Student: How does a binder grip a surface where a few greasy side chains lie scattered among charged ones? The target is Endonuclease L-PSP, an mRNA endoribonuclease from Pseudomonadota.

Its sequence is: MANSSSFRLSLAGIMAAAILSSTAHAAPVEHKQAPGAMIASAAVVPPGSSLYFLSGATGSPIDPKDMESPDAFGDTEAQALSIFTKMKAQLADLGLTMGDVVKLTVFLVGDPKLGGKMDRDGMTRAYKKFFGTPEQPNLPTRSAFQIAGLARPQQLIEIEAIAAKGN

The starting minibinder is: GLSKKEEIIEILELMFKKVKEFKKLGASEETLFAYFKQFFKKYAKKFGKYAKDFQKVIEEAEKKDPTEAYKDFINFSKKLLEKVKKE

Predicted starting complex, target first:
């Protein structure tokens, strides 16, 4: 008597394959950061991660009714604090944190009040409030350098970011 | 035209508007205190006779942890606004 049941596909087998497929996710993004470092030396984004490219942003004016005075946007530190605060909110709207940032590119303009030199220390003071803190220990990779200018002469800094998160 | 009194009131009200804006964006109290120091640098001369007291409050606050520093700065600013409005 031949057993005809050997070719039945179980509904459980189909459901198990679908469940396993739906629960897979990427490994975490790795930030290669030495103890005491200011920035990560590298960030490793595994397969299956989502990448997020944030447009460059500049600081908001201190007073929206004053876009023209020489100090309308504040100094480099004030502009950087404005940019990073907006970036954190933008990332939160995407379901991300500052810890998901894998690359910063920081465009600095020479400050007339510093004899035309970029205020890297001002940028650094702002940066340290958002990266490598006890509450958010991750560091991005970063380039920071002086450029000739931005759209307005009072704008001393623009920052763009790339973020990544495992799905 | 604004009088000196009206200018100080307008600046303090702008500061509180800025605080509200940064808080809506999720800024920490450490970030708020750092930004307010830069805000004060912009407007220091316009505070007139109150500029020295403001500077002293900032200097004392910098000796404290950031949350306490922010609170001290904000409380001083609120009291100053009330005082100037009564004058």
């Amino acid at each position: 008597m031949a057993n005809s049941s050997s070719f039945r596909l179980s509904l459980a087998g189909i459901m198990a394959a679908a469940i396993l497929s739906s629960t897979a996710h990427a490994a975490p993004v790795e930030h290669k950061q030495a103890p005491g470092a200011m920035i990560a030396s590298a960030a490793v984004v595994p397969p299956g991660s989502s990448l997020y490219f944030l447009s460059g942003a500049t600081g908001s004016p201190i007073d929206p009714k004053d876009m023209e005075s020489p100090d309308a946007f504040g100094d480099t530190e004030a502009q950087a604090l404005s940019i990073f605060t907006k970036m954190k909110a933008q990332l939160a709207d995407l379901g991300l944190t500052m810890g998901d940032v894998v690359k910063l590119t920081v465009f600095l303009v020479g400050d007339p009040k510093l004899g035309g030199k970029m205020d890297r220390d001002g940028m650094t003071r702002a940066y340290k409030k958002f990266f490598g803190t006890p509450e958010q220990p991750n560091l991005p990779t970063r380039s920071a350098f002086q450029i000739a200018g931005l759209a307005r002469p009072q704008q001393l800094i623009e920052i763009e970011a790339i973020a990544a998160k495992g799905n | 035209g604004l009088s000196k009194k009206e200018e100080i009131i307008e600046i303090l009200e702008l500061m509180f508007k800025k605080v509200k804006e940064f808080k809506k964006l999720g800024a920490s109290e450490e970030t708020l205190f750092a930004y307010f120091k830069q805000f004060f640098k912009k407007y220091a001369k316009k505070f007139g006779k109150y500029a020295k007291d403001f500077q002293k409050v900032i200097e004392e606050a910098e000796k404290k942890d950031p949350t306490e520093a922010y609170k001290d700065f904000i409380n001083f600013s609120k009291k100053l606004l009330e005082k100037v409005k009564k004058e």

Tutor: It has to cover the nonpolar spots while leaving the charges water or a partner. Initially, binder F22, T31 and Y35 lie against target helices, while binder K18, F39 and K42 meet the target loop around I62. All structures and outcomes here are computed, and no experiment supports them.

Student: What happens with K18W and T31Q?

Tutor: A large predicted loss, with no reliable placement of the binder. Beforehand, binder K18 hydrogen-bonds to the backbone of target P61 and touches I62, while binder T31 meets target F130. Either change could be responsible.

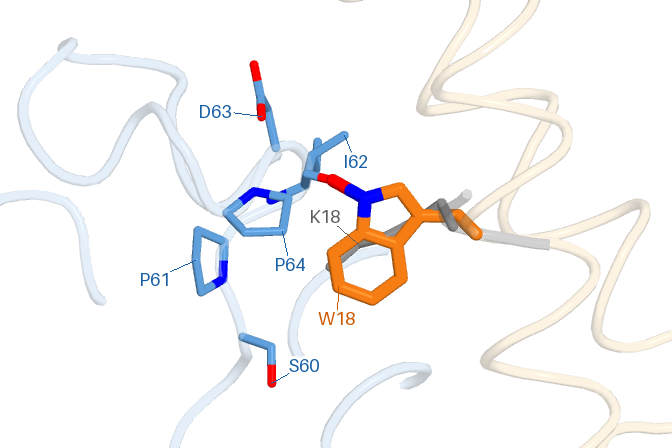
K18W beside target S60 through P64, with the old side chain gray, the new one orange and target residues blue. In every panel, a dashed line is a polar contact in that particular model; some don't hold up in repeat predictions, and the text doesn't count them.

Student: And A27H with F39Y?

Tutor: They are predicted to destabilize the complex severely, leaving its arrangement uncertain. A27, in a binder loop, only grazes target T85, and binder F39 rests on target I62. Both changes add size and polarity, but their effects can't be separated.

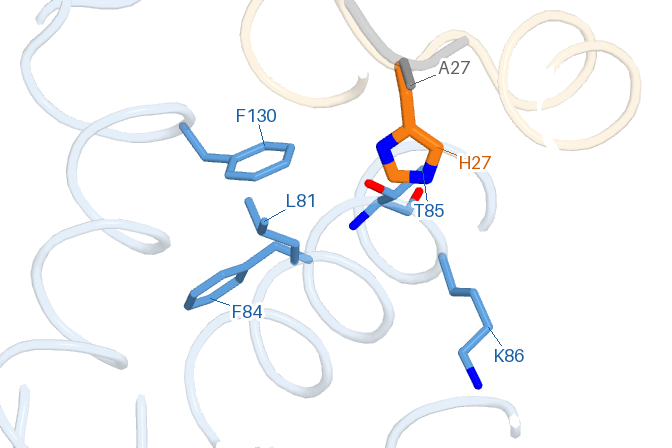
A27H laid onto the earlier design's pose, near target L81, T85 and F130.

Student: What about T31V and E62D?

Tutor: Predicted binding is improved, and both enter the working design. Binder V31 keeps target F130 and adds K129. The binder's G26 backbone gains a hydrogen bond to target K88, though its K18 leaves target I62. Trading a hydroxyl for a methyl plausibly suits the aromatic neighbor, and binder position 62 has no lasting contact, but neither change is tested alone.

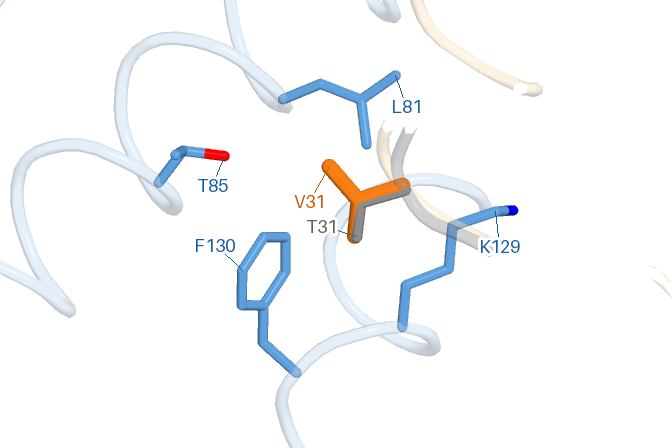
T31V among target L81, T85, K129 and F130.

Student: How does F22I fare?

Tutor: It is predicted to be very damaging. On the binder's first helix, F22 covers target S82, whereas isoleucine only brushes target T85. Contacts shift elsewhere too, with binder Y35 moving from target A78 to S82. The ring's reach probably helps seat the binder.

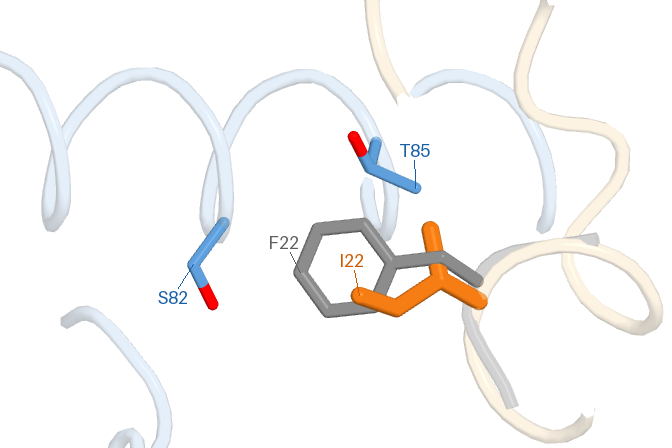
F22I opposite target S82 and T85.

Student: Suppose we combine A34Y and Y43F?

Tutor: Predicted binding is reduced. On the binder's second helix, position 34 still meets target K129, and position 43 still skims target I62 and D63. Binder Q38 even gains a hydrogen bond to target D75, so the contacts don't explain the loss.

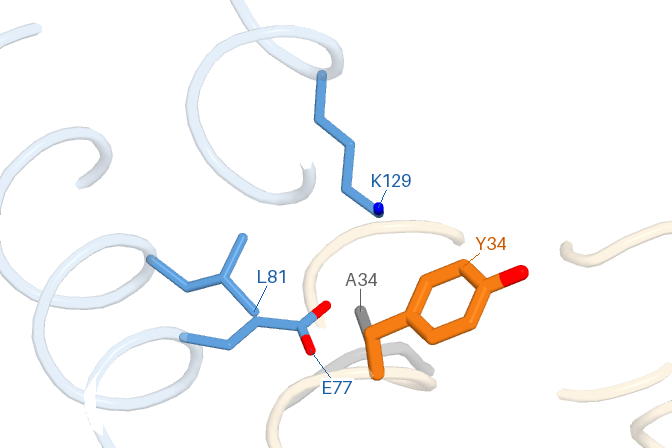
A34Y near target E77, L81 and K129.

Student: What does A27M do alone?

Tutor: It brings a large predicted loss. Alanine's light touch on target T85 gives way to a complex with no dependable geometry. Perhaps this binder loop has little room for a long side chain.

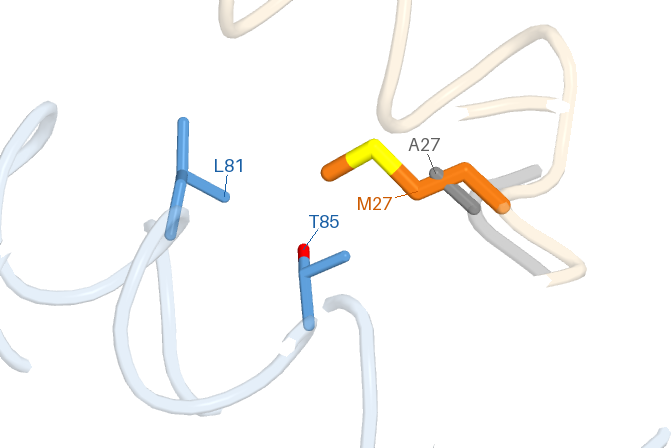
A27M beside target L81 and T85.

Student: And A34W?

Tutor: Predicted binding is sharply reduced. Binder A34 sits against target K129, but with tryptophan no convincing bound arrangement emerges. A space that suits a methyl group may not accept two fused rings.

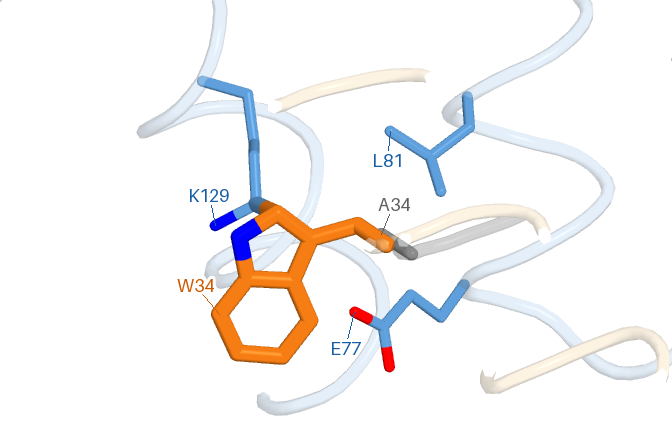
A34W with target E77, L81 and K129.

Student: What about A27L together with A34V?

Tutor: The pair is predicted to be highly damaging. The binder's alanines lie by target T85 and K129 respectively, and once both are replaced its position is unresolved. Crowding is plausible, as is valine's weaker preference for helices, but neither change can be singled out.

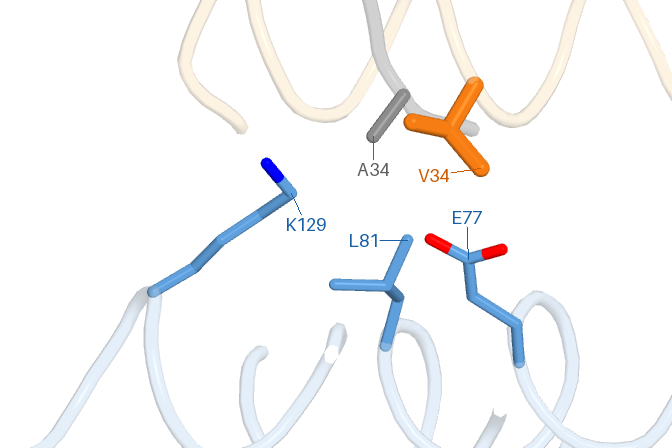
A34V facing target E77, L81 and K129.

Student: Where does F39V lead?

Tutor: It is predicted to stabilize the complex, and it joins the working design. Valine touches target I62 just as phenylalanine does, while binder V31 loses target K129. A compact branched group may fit the target loop more comfortably, though the contacts alone don't show why.

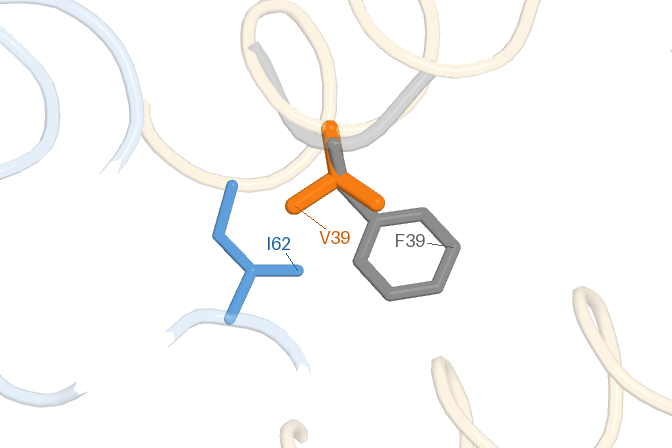
F39V against target I62.

Student: How about A34Y with Q38P?

Tutor: A heavy predicted loss. Binder Y34 keeps target K129, but position 38 trades its contact with target A78 for a faint one with D75. The hydrogen bond to target K88 disappears, as do contacts from binder F22 to target T85 and binder K42 to target I62. Proline lacks a backbone NH and may distort the helix, although tyrosine could share the blame.

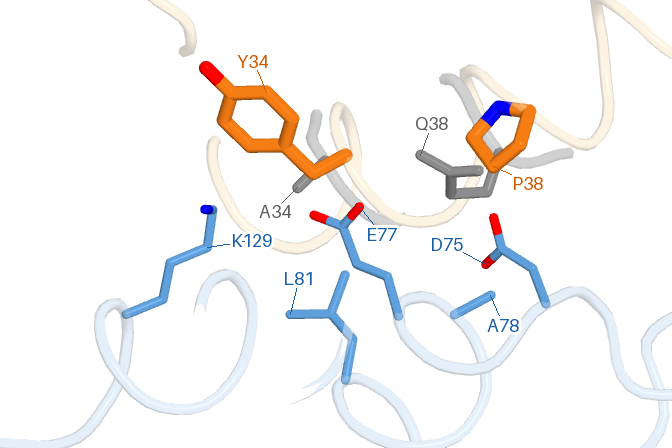
A34Y and Q38P near target D75, A78 and K129.

Student: What comes of Q38H and K52E?

Tutor: Predicted binding is essentially unchanged, so neither is kept. Binder H38 retains target A78 and adds hydrogen bonds to target D75 and E77. Binder position 52 has no steady partner either way. The new bonds may merely repay the cost of displacing water from those acids.

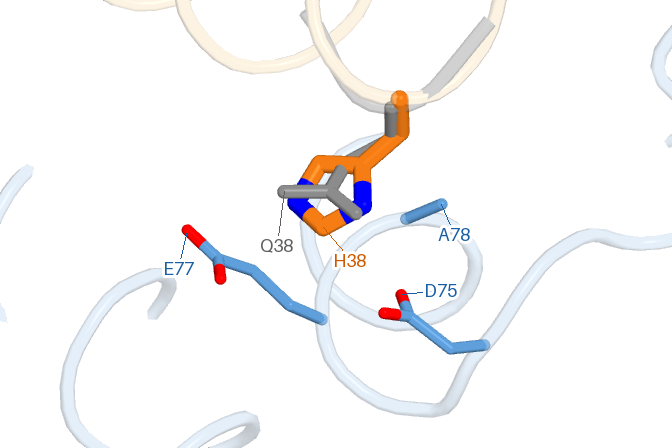
Q38H beside target D75, E77 and A78.

Student: And Y35G?

Tutor: It is predicted to destabilize the complex greatly. Binder Y35 spans target A78 and L81, and with glycine the binder has no trustworthy placement. Glycine probably both uncovers that nonpolar patch and loosens the helix.

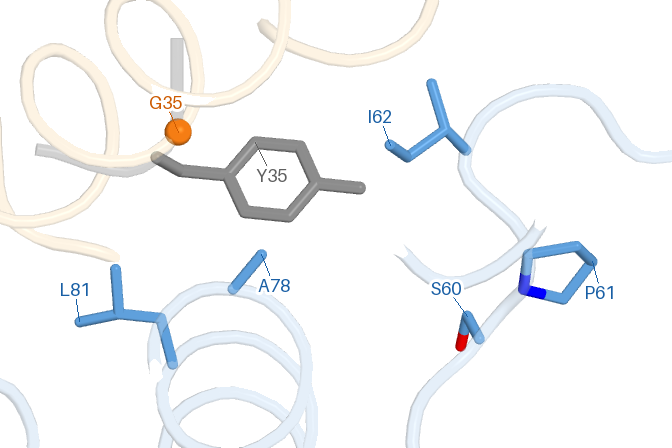
Y35G laid onto the earlier design's pose, near target I62, A78 and L81.

Student: What does Q38H do by itself?

Tutor: It is predicted to be tolerated, without benefit, and the working design keeps glutamine. Histidine again adds bonds to target D75 and E77 while touching A78, and binder V31 regains target K129. More contacts need not mean a better interface.

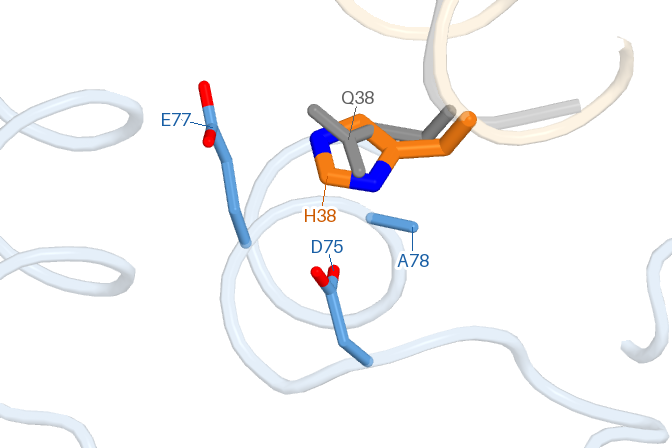
Q38H with target D75, E77 and A78.

Student: What if a round pairs Q38M with V39L?

Tutor: That is a predicted loss. Binder M38 reaches beyond target A78 to I62 and G74, and binder L39 stays on target I62. Despite extra packing elsewhere, binder Y35 loses target L81, and binder K42 loses its salt bridge to target D66. The new contacts may displace more useful ones.

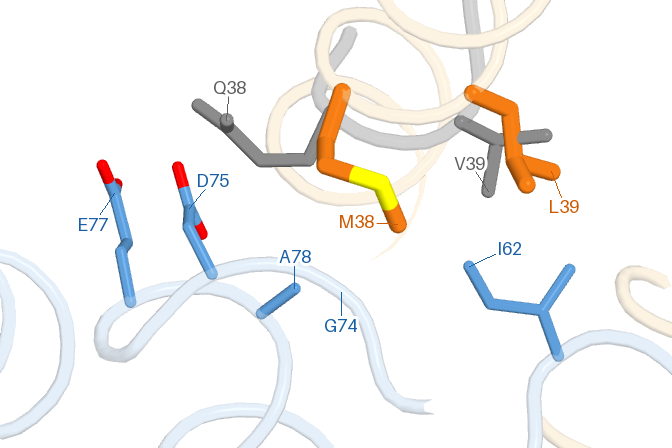
Q38M and V39L near target I62, G74 and A78.

Student: And Q38H with L81Y, on the binder's fourth helix?

Tutor: Predicted binding stays about the same, and neither carries forward. Histidine repeats its bonds to target D75 and E77, while binder position 81 makes no persistent contact as either leucine or tyrosine.

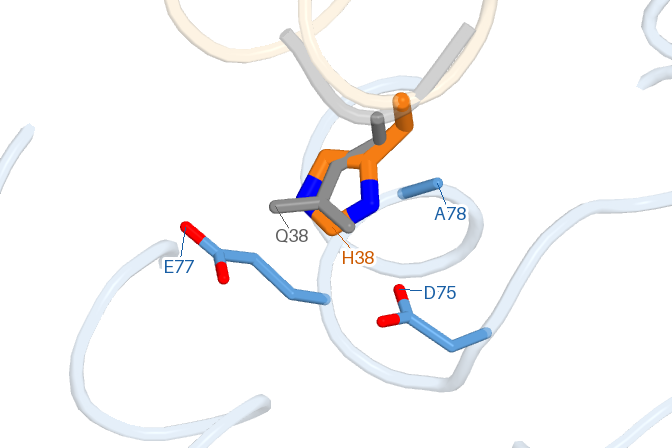
Q38H facing target D75, E77 and A78.

Student: How does V39L fare alone?

Tutor: Predicted binding is greatly reduced. Both side chains meet target I62, so the contacts leave this unexplained, though leucine's different branching may fit poorly. Since the loss is milder alongside Q38M, methionine may partly compensate.

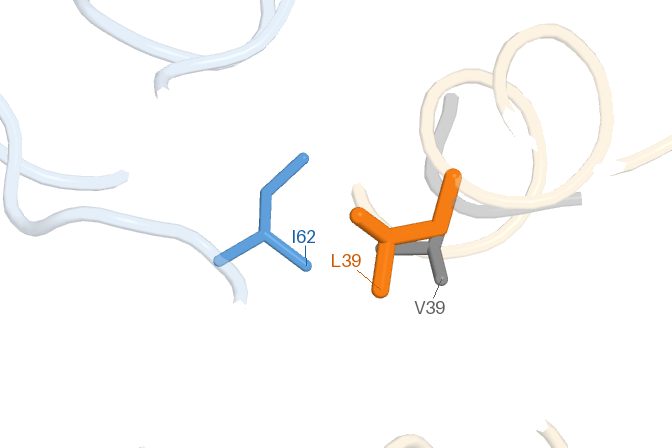
V39L next to target I62.

Student: What about V31P?

Tutor: It is predicted to be severely damaging. Proline still touches target F130, and binder A34 gains target L81, but the bond from binder G26 to target K88 is lost. Proline early in the second helix may reshape the preceding loop.

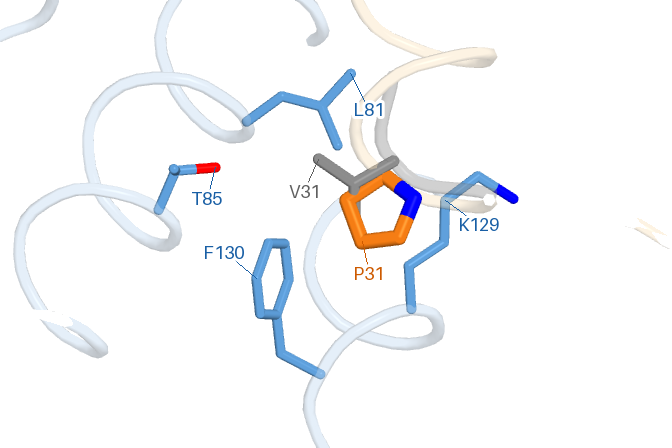
V31P among target L81, T85, K129 and F130.

Student: Which design comes out best overall?

Tutor: The one carrying T31V, F39V and E62D, a large predicted gain over the start, with a confidently modelled interface.

Its sequence is: GLSKKEEIIEILELMFKKVKEFKKLGASEEVLFAYFKQVFKKYAKKFGKYAKDFQKVIEEADKKDPTEAYKDFINFSKKLLEKVKKE

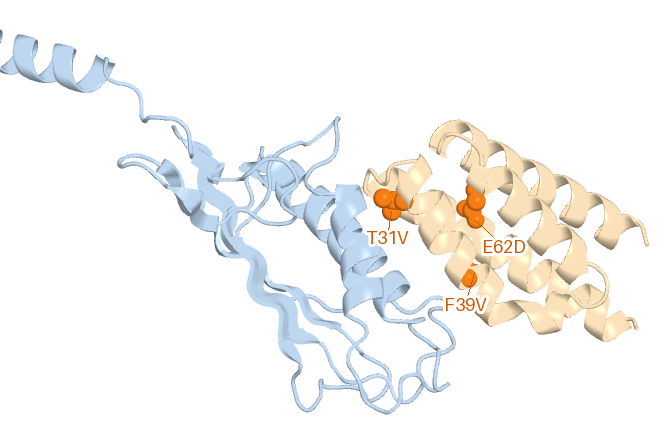
The whole final complex, with the target pale blue, the binder pale orange and the side chains changed by T31V, F39V and E62D as orange spheres.

Student: So what does this target want from a binder?

Tutor: The predictions favor closely fitted nonpolar packing. Aromatic rings suit the target's helical face, with binder F22 on target S82 and T85, and binder Y35 on target A78 and L81. Valine is favored at binder position 39, against target I62, and probably at 31, against target F130.

Polar links complete the modelled interface: binder K18 to the backbone of target P61, the binder's G26 backbone to target K88, and binder K42 to target D66 and D71. Binder position 38 accepts glutamine or histidine about equally.

On the binder, the predictions also favor keeping alanine at 27 and 34, and avoiding leucine at 39, proline in the second helix, or removal of the rings at 22 and 35.